Student: The target is a BON domain-containing protein from Planctomycetaceae.

Target sequence: MKLQNKPRIPLHSHSDLQLTSQIRRRLQSTGYAGLTSIWIEVHSGEVFLEGTVDSYFLKQMAQVRVLAMSDVRKVYNTIIVSSPGPCPK

Starting binder: PSELFRRLRRRLERRRNRRKMERAAEALEVLARFETPELERTIREILERIDAEGDSDALYDDVVDFLIDLAHVYRRRAA

Modelled complex:
Amino acid sequence: MKLQNKPRIPLHSHSDLQLTSQIRRRLQSTGYAGLTSIWIEVHSGEVFLEGTVDSYFLKQMAQVRVLAMSDVRKVYNTIIVSSPGPCPK
Amino acid sequence: PSELFRRLRRRLERRRNRRKMERAAEALEVLARFETPELERTIREILERIDAEGDSDALYDDVVDFLIDLAHVYRRRAA
Repeated sequence: MKLQNKPRIPLHSHSDLQLTSQIRRRLQSTGYAGLTSIWIEVHSGEVFLEGTVDSYFLKQMAQVRVLAMSDVRKVYNTIIVSSPGPCPK
Repeated sequence: PSELFRRLRRRLERRRNRRKMERAAEALEVLARFETPELERTIREILERIDAEGDSDALYDDVVDFLIDLAHVYRRRAA
């Protein structure tokens, strides 16, 4: 059982579980280690991505690779970028 | 469009695989219409990665696929 700070998660449908596995496999196939530790939740084709990565490129990569899947209706990307960027401005 | 988009397009055009690079260039033209700060940071990070890792076919294949998918995402948001 999981309890999260987001909207409560009911029992997943069979298709939600299949999509979660497909998403994880797709992120692993990118070869970027930072994407293998991303939390994935699926509810009726809507995908929630959580976790921490060290660049905006990786955050965008996760969202883009997931949105490209035909079974995905929407992505809620709450991944946090934790790398201190050079910010001379 | 910003200078970052033009720089990335020039890097893509130097690659020998013209079909892939033309698709990526078209994706960049789509993305340039939106000009969001998040998108510009993403393009900057791509250029920095290319500069740091050198001109490898594997990196450019990843960049091409990413740009095409990203343009698809932005088209969906506009529709």

All structures and binding effects here are computed, and however believable, none has been measured.

What do the binder substitutions D69->E and R76->K do?

Tutor: D69 forms a salt bridge with target R65 and contacts V64, while R76 hydrogen-bonds to the target's L67 backbone. The mutant performs about the same in silico, so the starting design remains the template. Both polar links disappear, but binder D62 switches from target Y32 to R65, perhaps compensating.

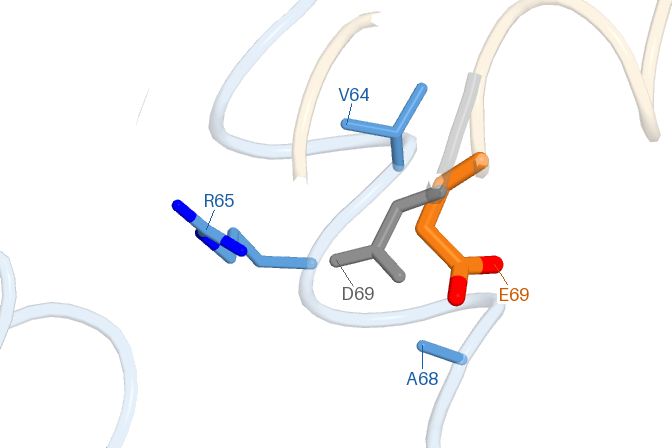
D69->E near target V64, R65 and A68, with the old side chain gray, the new orange and target residues blue. In every panel, a dashed line is a polar contact in that particular model; only those that persist from model to model count as bonds in the text.

Student: What about R41->Q with I46->G?

Tutor: R41 rests against target Y56, and I46 against F57. In silico, little changes, and the template stays. Q41 keeps its contact while G46 only grazes F57, suggesting neither original side chain is essential.

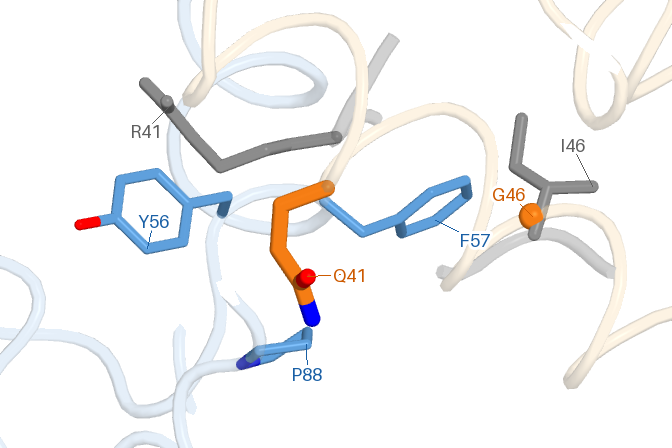
R41->Q and I46->G near target Y56, F57 and P88.

Student: And T42->I with E45->R?

Tutor: T42 touches target Q60; E45 contacts S55 and Y56 and hydrogen-bonds to the Y56 and F57 backbone. This mutant underperforms in silico, with no reliable placement. Arginine's side chain cannot accept hydrogen bonds as glutamate's does, though either substitution could be responsible.

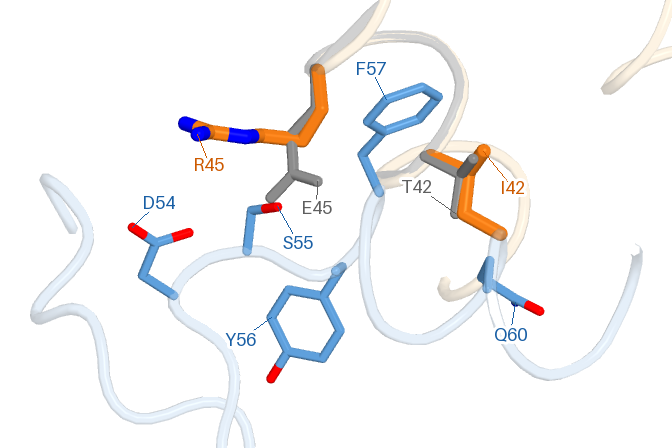
T42->I and E45->R overlaid on the earlier pose, near target Y56, F57 and Q60.

Student: How about T42->H with R49->H?

Tutor: T42 meets target Q60, and R49 lies against F57. The pair outperforms the template in silico and replaces it. The histidines keep those partners, but the binder shifts, loosening at target S55 and Y56 while V73 reaches target A68 and R76 bonds to the M69 backbone. The repositioning may explain the gain.

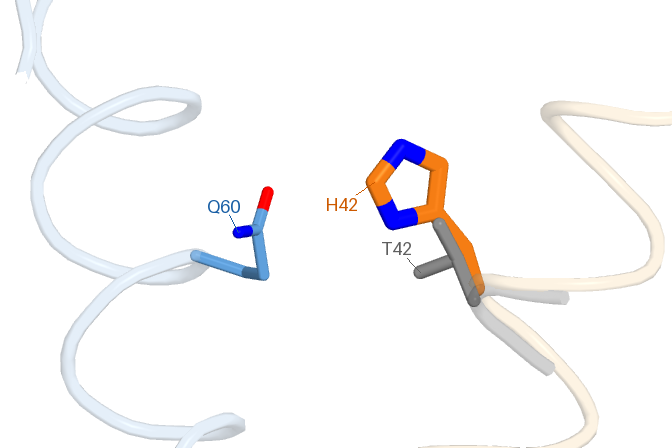
T42->H near target Q60, with the old binder overlaid on the new pose.

Student: What happens with V63->M and D69->P?

Tutor: V63 grazes target F57, while D69 now forms salt bridges with target R26 and R65. In silico the mutant underperforms badly, and its position is uncertain. Proline removes the charge and tends to disrupt helices, making it the likelier cause.

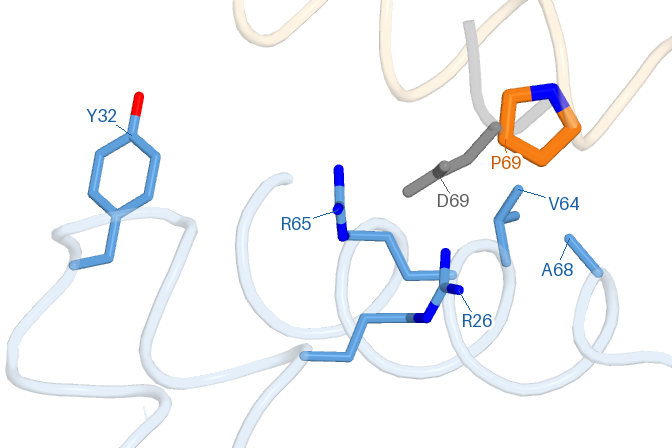
D69->P near target R26, V64, R65 and A68.

Student: And H72->I alone?

Tutor: H72 only brushes target A68. The mutant outperforms in silico and becomes the template. I72 settles against A68, and binder R76 gains a hydrogen bond to that residue's backbone. A compact nonpolar side chain probably suits alanine's methyl group.

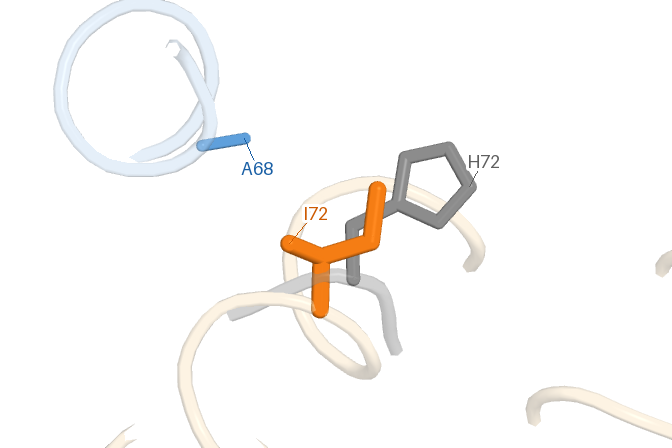
H72->I beside target A68.

Student: What of E45->N, H49->E and D69->Y?

Tutor: E45 skims target Y56, F57 and Q60; H49 contacts F57 and hydrogen-bonds to Y32; D69 pairs with the target arginines. Together they underperform heavily in silico, leaving no dependable pose. Losing D69's charge is plausibly costly, but the effects cannot be separated.

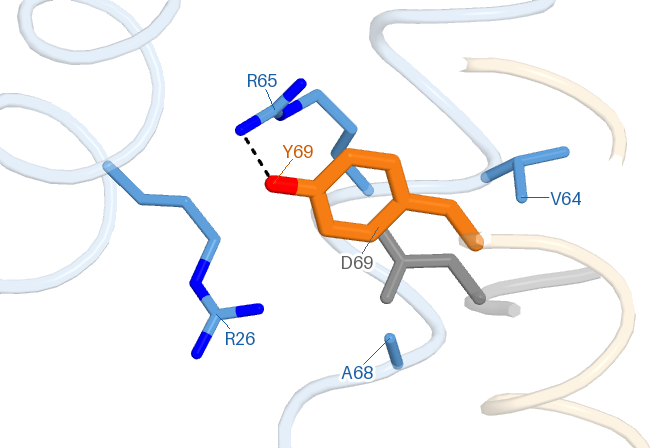
D69->Y near target R26, V64, R65 and A68.

Student: Suppose we combine R44->K, D62->A and F66->K?

Tutor: R44 has no lasting target contact. D62 touches target G31, Y32 and M61, and F66 covers F57, Q60, M61 and V64. The mutant underperforms by far in silico and finds no convincing placement. Lysine would put a charge on a largely hydrophobic patch, and losing D62 may also hurt.

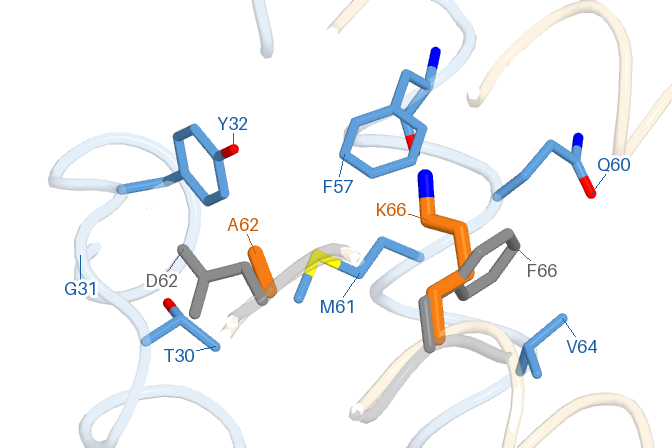
F66->K and D62->A overlaid on the earlier pose, near target Y32, F57, M61 and V64.

Student: What does V73->S do?

Tutor: V73 sits against target L67 and A68. Serine underperforms sharply in silico, with no trustworthy pose. Since nothing else changes, this position appears to need nonpolar bulk.

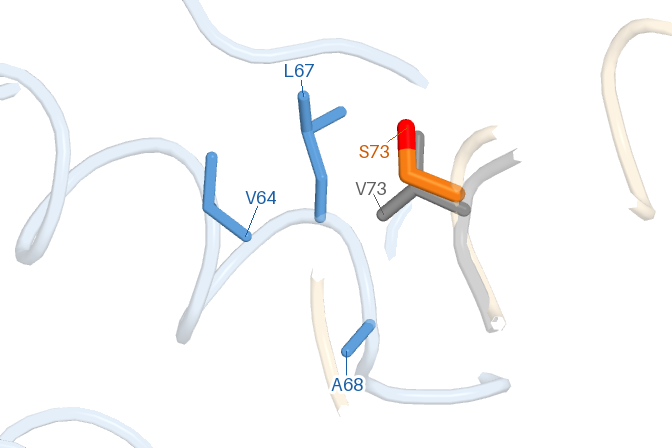
V73->S overlaid on the earlier pose, near target V64, L67 and A68.

Student: And E48->R with F66->V?

Tutor: E48 makes no steady target contact, and F66 spans target F57, Q60, M61 and V64. By a wide margin, this mutant outperforms in silico and becomes the template. V66 keeps all but Q60, which now hydrogen-bonds to binder H42, and D62 bonds to target Y32. The smaller side chain may let the helices seat better, though R48, still making no lasting contact, could contribute indirectly.

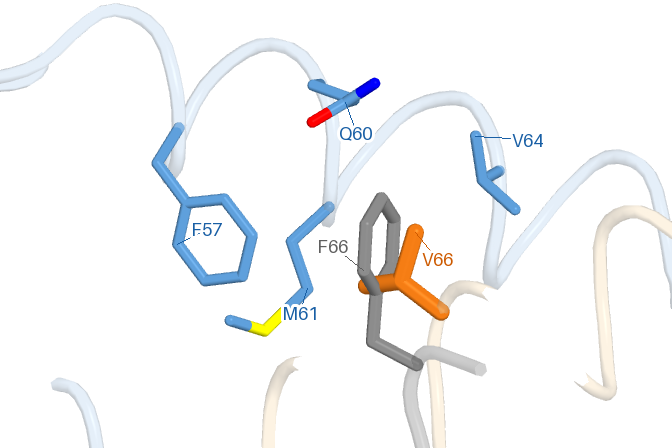
F66->V near target F57, Q60, M61 and V64.

Student: How do E45->L, D69->M and R77->G fare?

Tutor: E45 contacts target Y56 and Q60, D69 pairs with R26 and R65, and R77 grazes L67. They underperform severely in silico, without a settled pose. Removing both acidic groups probably sacrifices useful polar pairing.

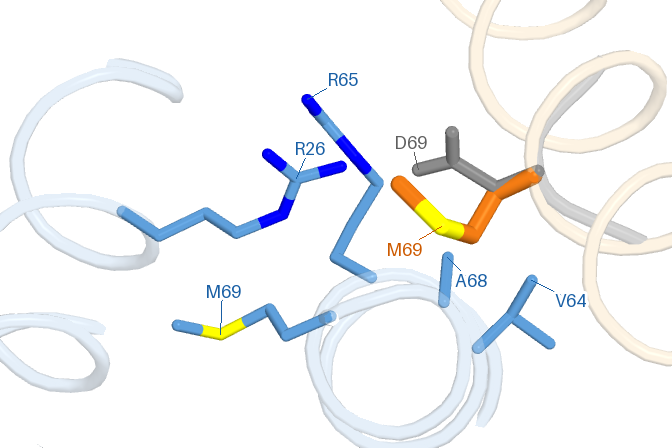
D69->M overlaid on the earlier pose, near target R26, V64, R65 and A68.

Student: What about L70->A with V73->A?

Tutor: L70 leans on target V64, and V73 on L67 and A68. In silico, this pair underperforms greatly. The alanines still reach V64 and L67, but the A68 contact goes. They presumably cover this hydrophobic stretch too thinly.

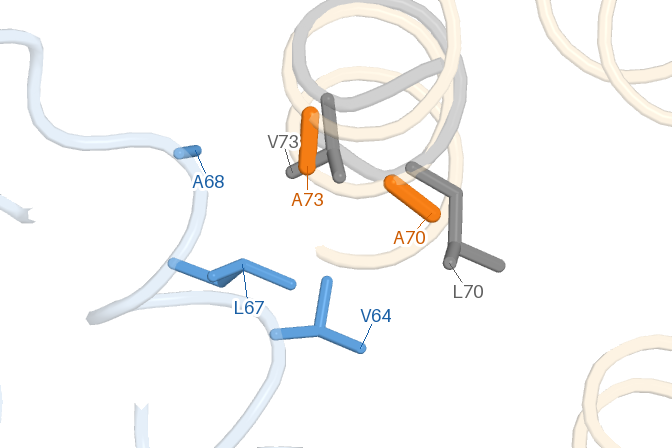
L70->A and V73->A near target V64, L67 and A68.

Student: And D69->P with R76->H?

Tutor: D69 engages the target arginines, and R76 bonds to the target backbone at L67 and A68. The mutant underperforms drastically in silico and cannot be placed reliably. Proline again is suspect, and histidine may be too short to replace R76.

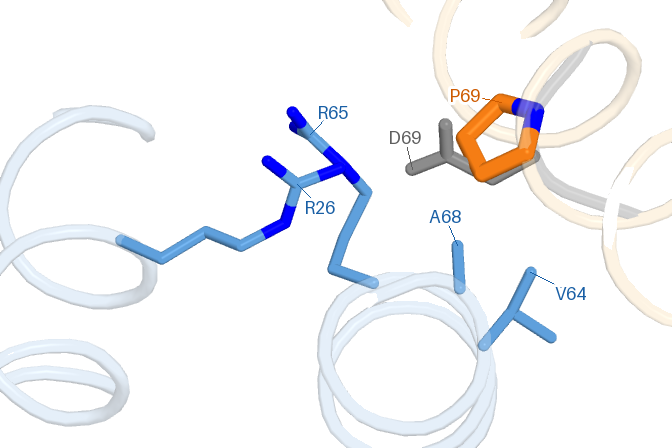
D69->P overlaid on the earlier pose, near target R26, V64, R65 and A68.

Student: What does A52->R do?

Tutor: A52 has no stable target contact. The mutant roughly ties in silico, so the template stands. R52 hydrogen-bonds to the backbone of target P84, but this peripheral link apparently adds little.

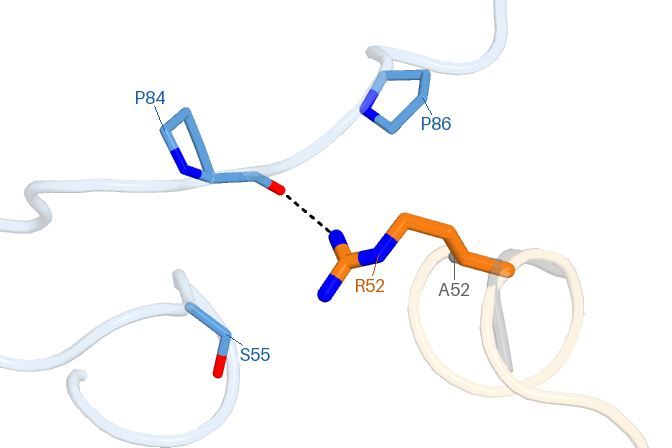
A52->R near target S55, P84 and P86.

Student: And I72->Y?

Tutor: I72 rests on target A68. Tyrosine underperforms in silico. It still touches A68, but binder R76 loses its bond to that backbone. As with histidine, a ring may fit less well here.

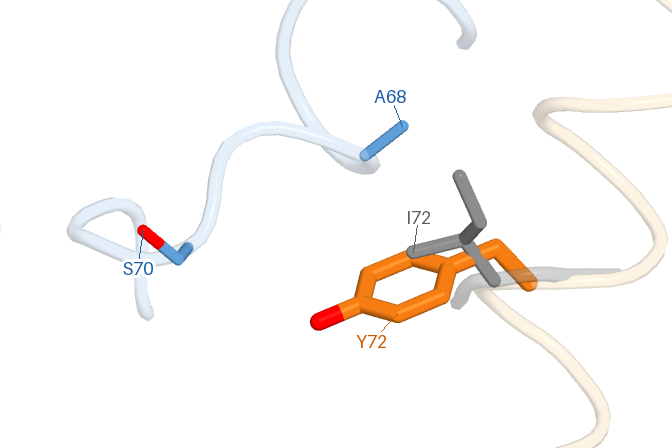
I72->Y near target A68 and S70.

Student: What about E45->N, A52->R and V73->I?

Tutor: E45 touches target Y56 and Q60, A52 has no steady partner, and V73 meets L67 and A68. The combination outperforms in silico, giving a new template. N45 hydrogen-bonds to Q60 and the Y56 backbone, and I73 additionally reaches target V64. Binder D65 leans on target R65, although I72 leaves A68. Since A52->R alone changes little, N45 or I73 probably matters more.

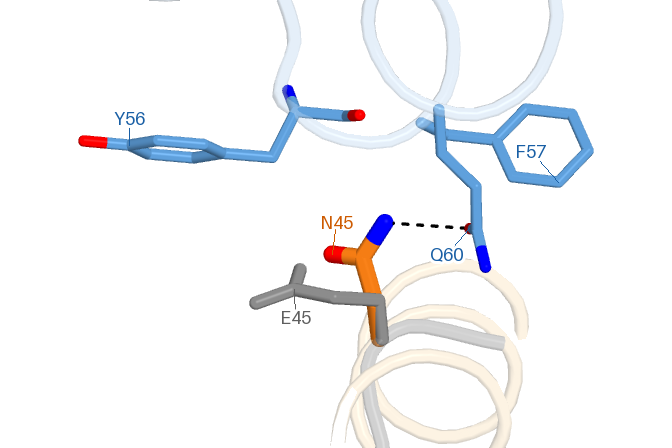
E45->N near target Y56, F57 and Q60.

Student: How about I46->V, D62->G and R76->I?

Tutor: I46 skims target F57 and Q60. D62 bonds to Y32 and contacts F57 and M61, while R76 holds the target's L67 and A68 backbone. In silico the mutant underperforms by a long way. V46 still skims, G62 hardly reaches its neighbors, I76 loses hold, and V66 leaves target V64. The lost hydrogen bonds likely contribute.

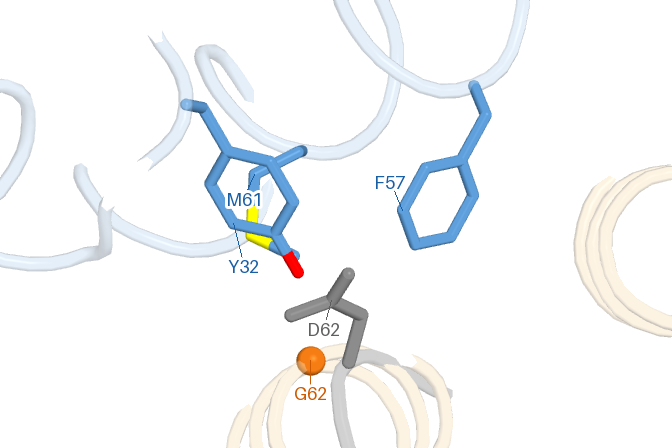
D62->G near target Y32, F57 and M61.

Student: And N45->F, D65->E and L70->M?

Tutor: N45 bonds to target Y56 and Q60, D65 forms a salt bridge with target R65, and L70 touches V64. This mutant underperforms steeply in silico. F45 keeps contact without hydrogen bonds, E65 loses the salt bridge, and M70 stays on target V64 while binder V66 slips off it. Extra bulk seemingly cannot replace well-placed polar groups here.

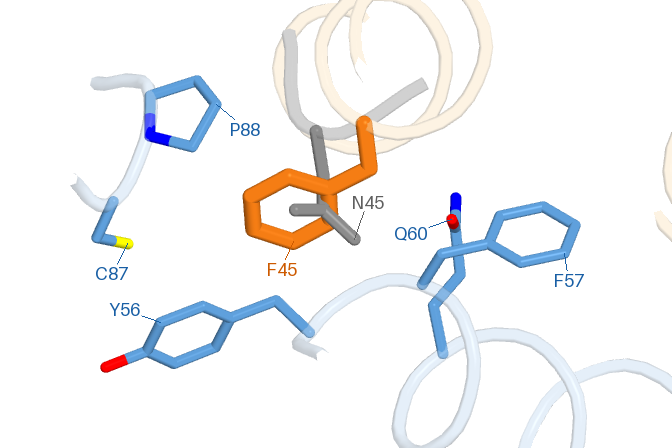
N45->F near target Y56, F57 and Q60.

Student: Which design comes out best?

Tutor: The template carrying T42->H, E45->N, E48->R, R49->H, A52->R, F66->V, H72->I and V73->I. It far outperforms the starting design in silico, with a confidently predicted interface.

Final binder: PSELFRRLRRRLERRRNRRKMERAAEALEVLARFETPELERHIRNILRHIDREGDSDALYDDVVDVLIDLAIIYRRRAA

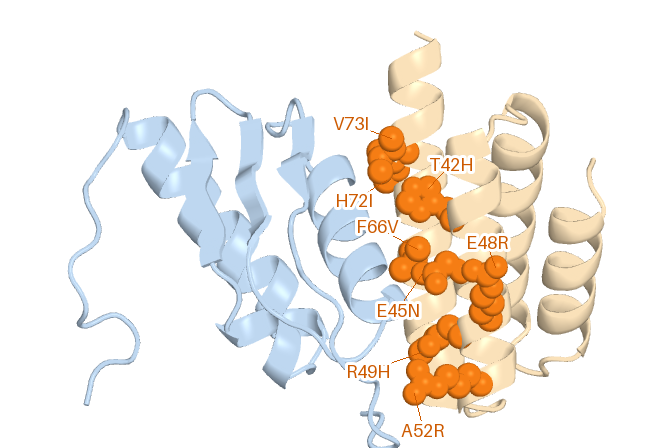
The final complex, with the target pale blue, the binder pale orange and changed side chains as orange spheres.

Student: What does this target want from a binder?

Tutor: The predictions favor a nonpolar strip on the binder's fourth helix: V66, L70 and I73 covering target F57, M61, V64, L67 and A68. Valine appears sufficient at 66, position 73 needs nonpolar bulk, and isoleucine beats the rings tried at 72.

Around that strip they favor short acidic side chains, with D62 at target Y32, D65 at R65, and D69 at R26 and R65, plus R76 reaching the target backbone. On the third helix, H42 and N45 offer hydrogen bonds around target Q60 and Y56, and H49 rests on F57.

They disfavor serine at 73 and, on evidence from combined substitutions, proline or loss of the acid at 69, charge at 66, stripping the side chain at 62, and shrinking 70 and 73 to alanine.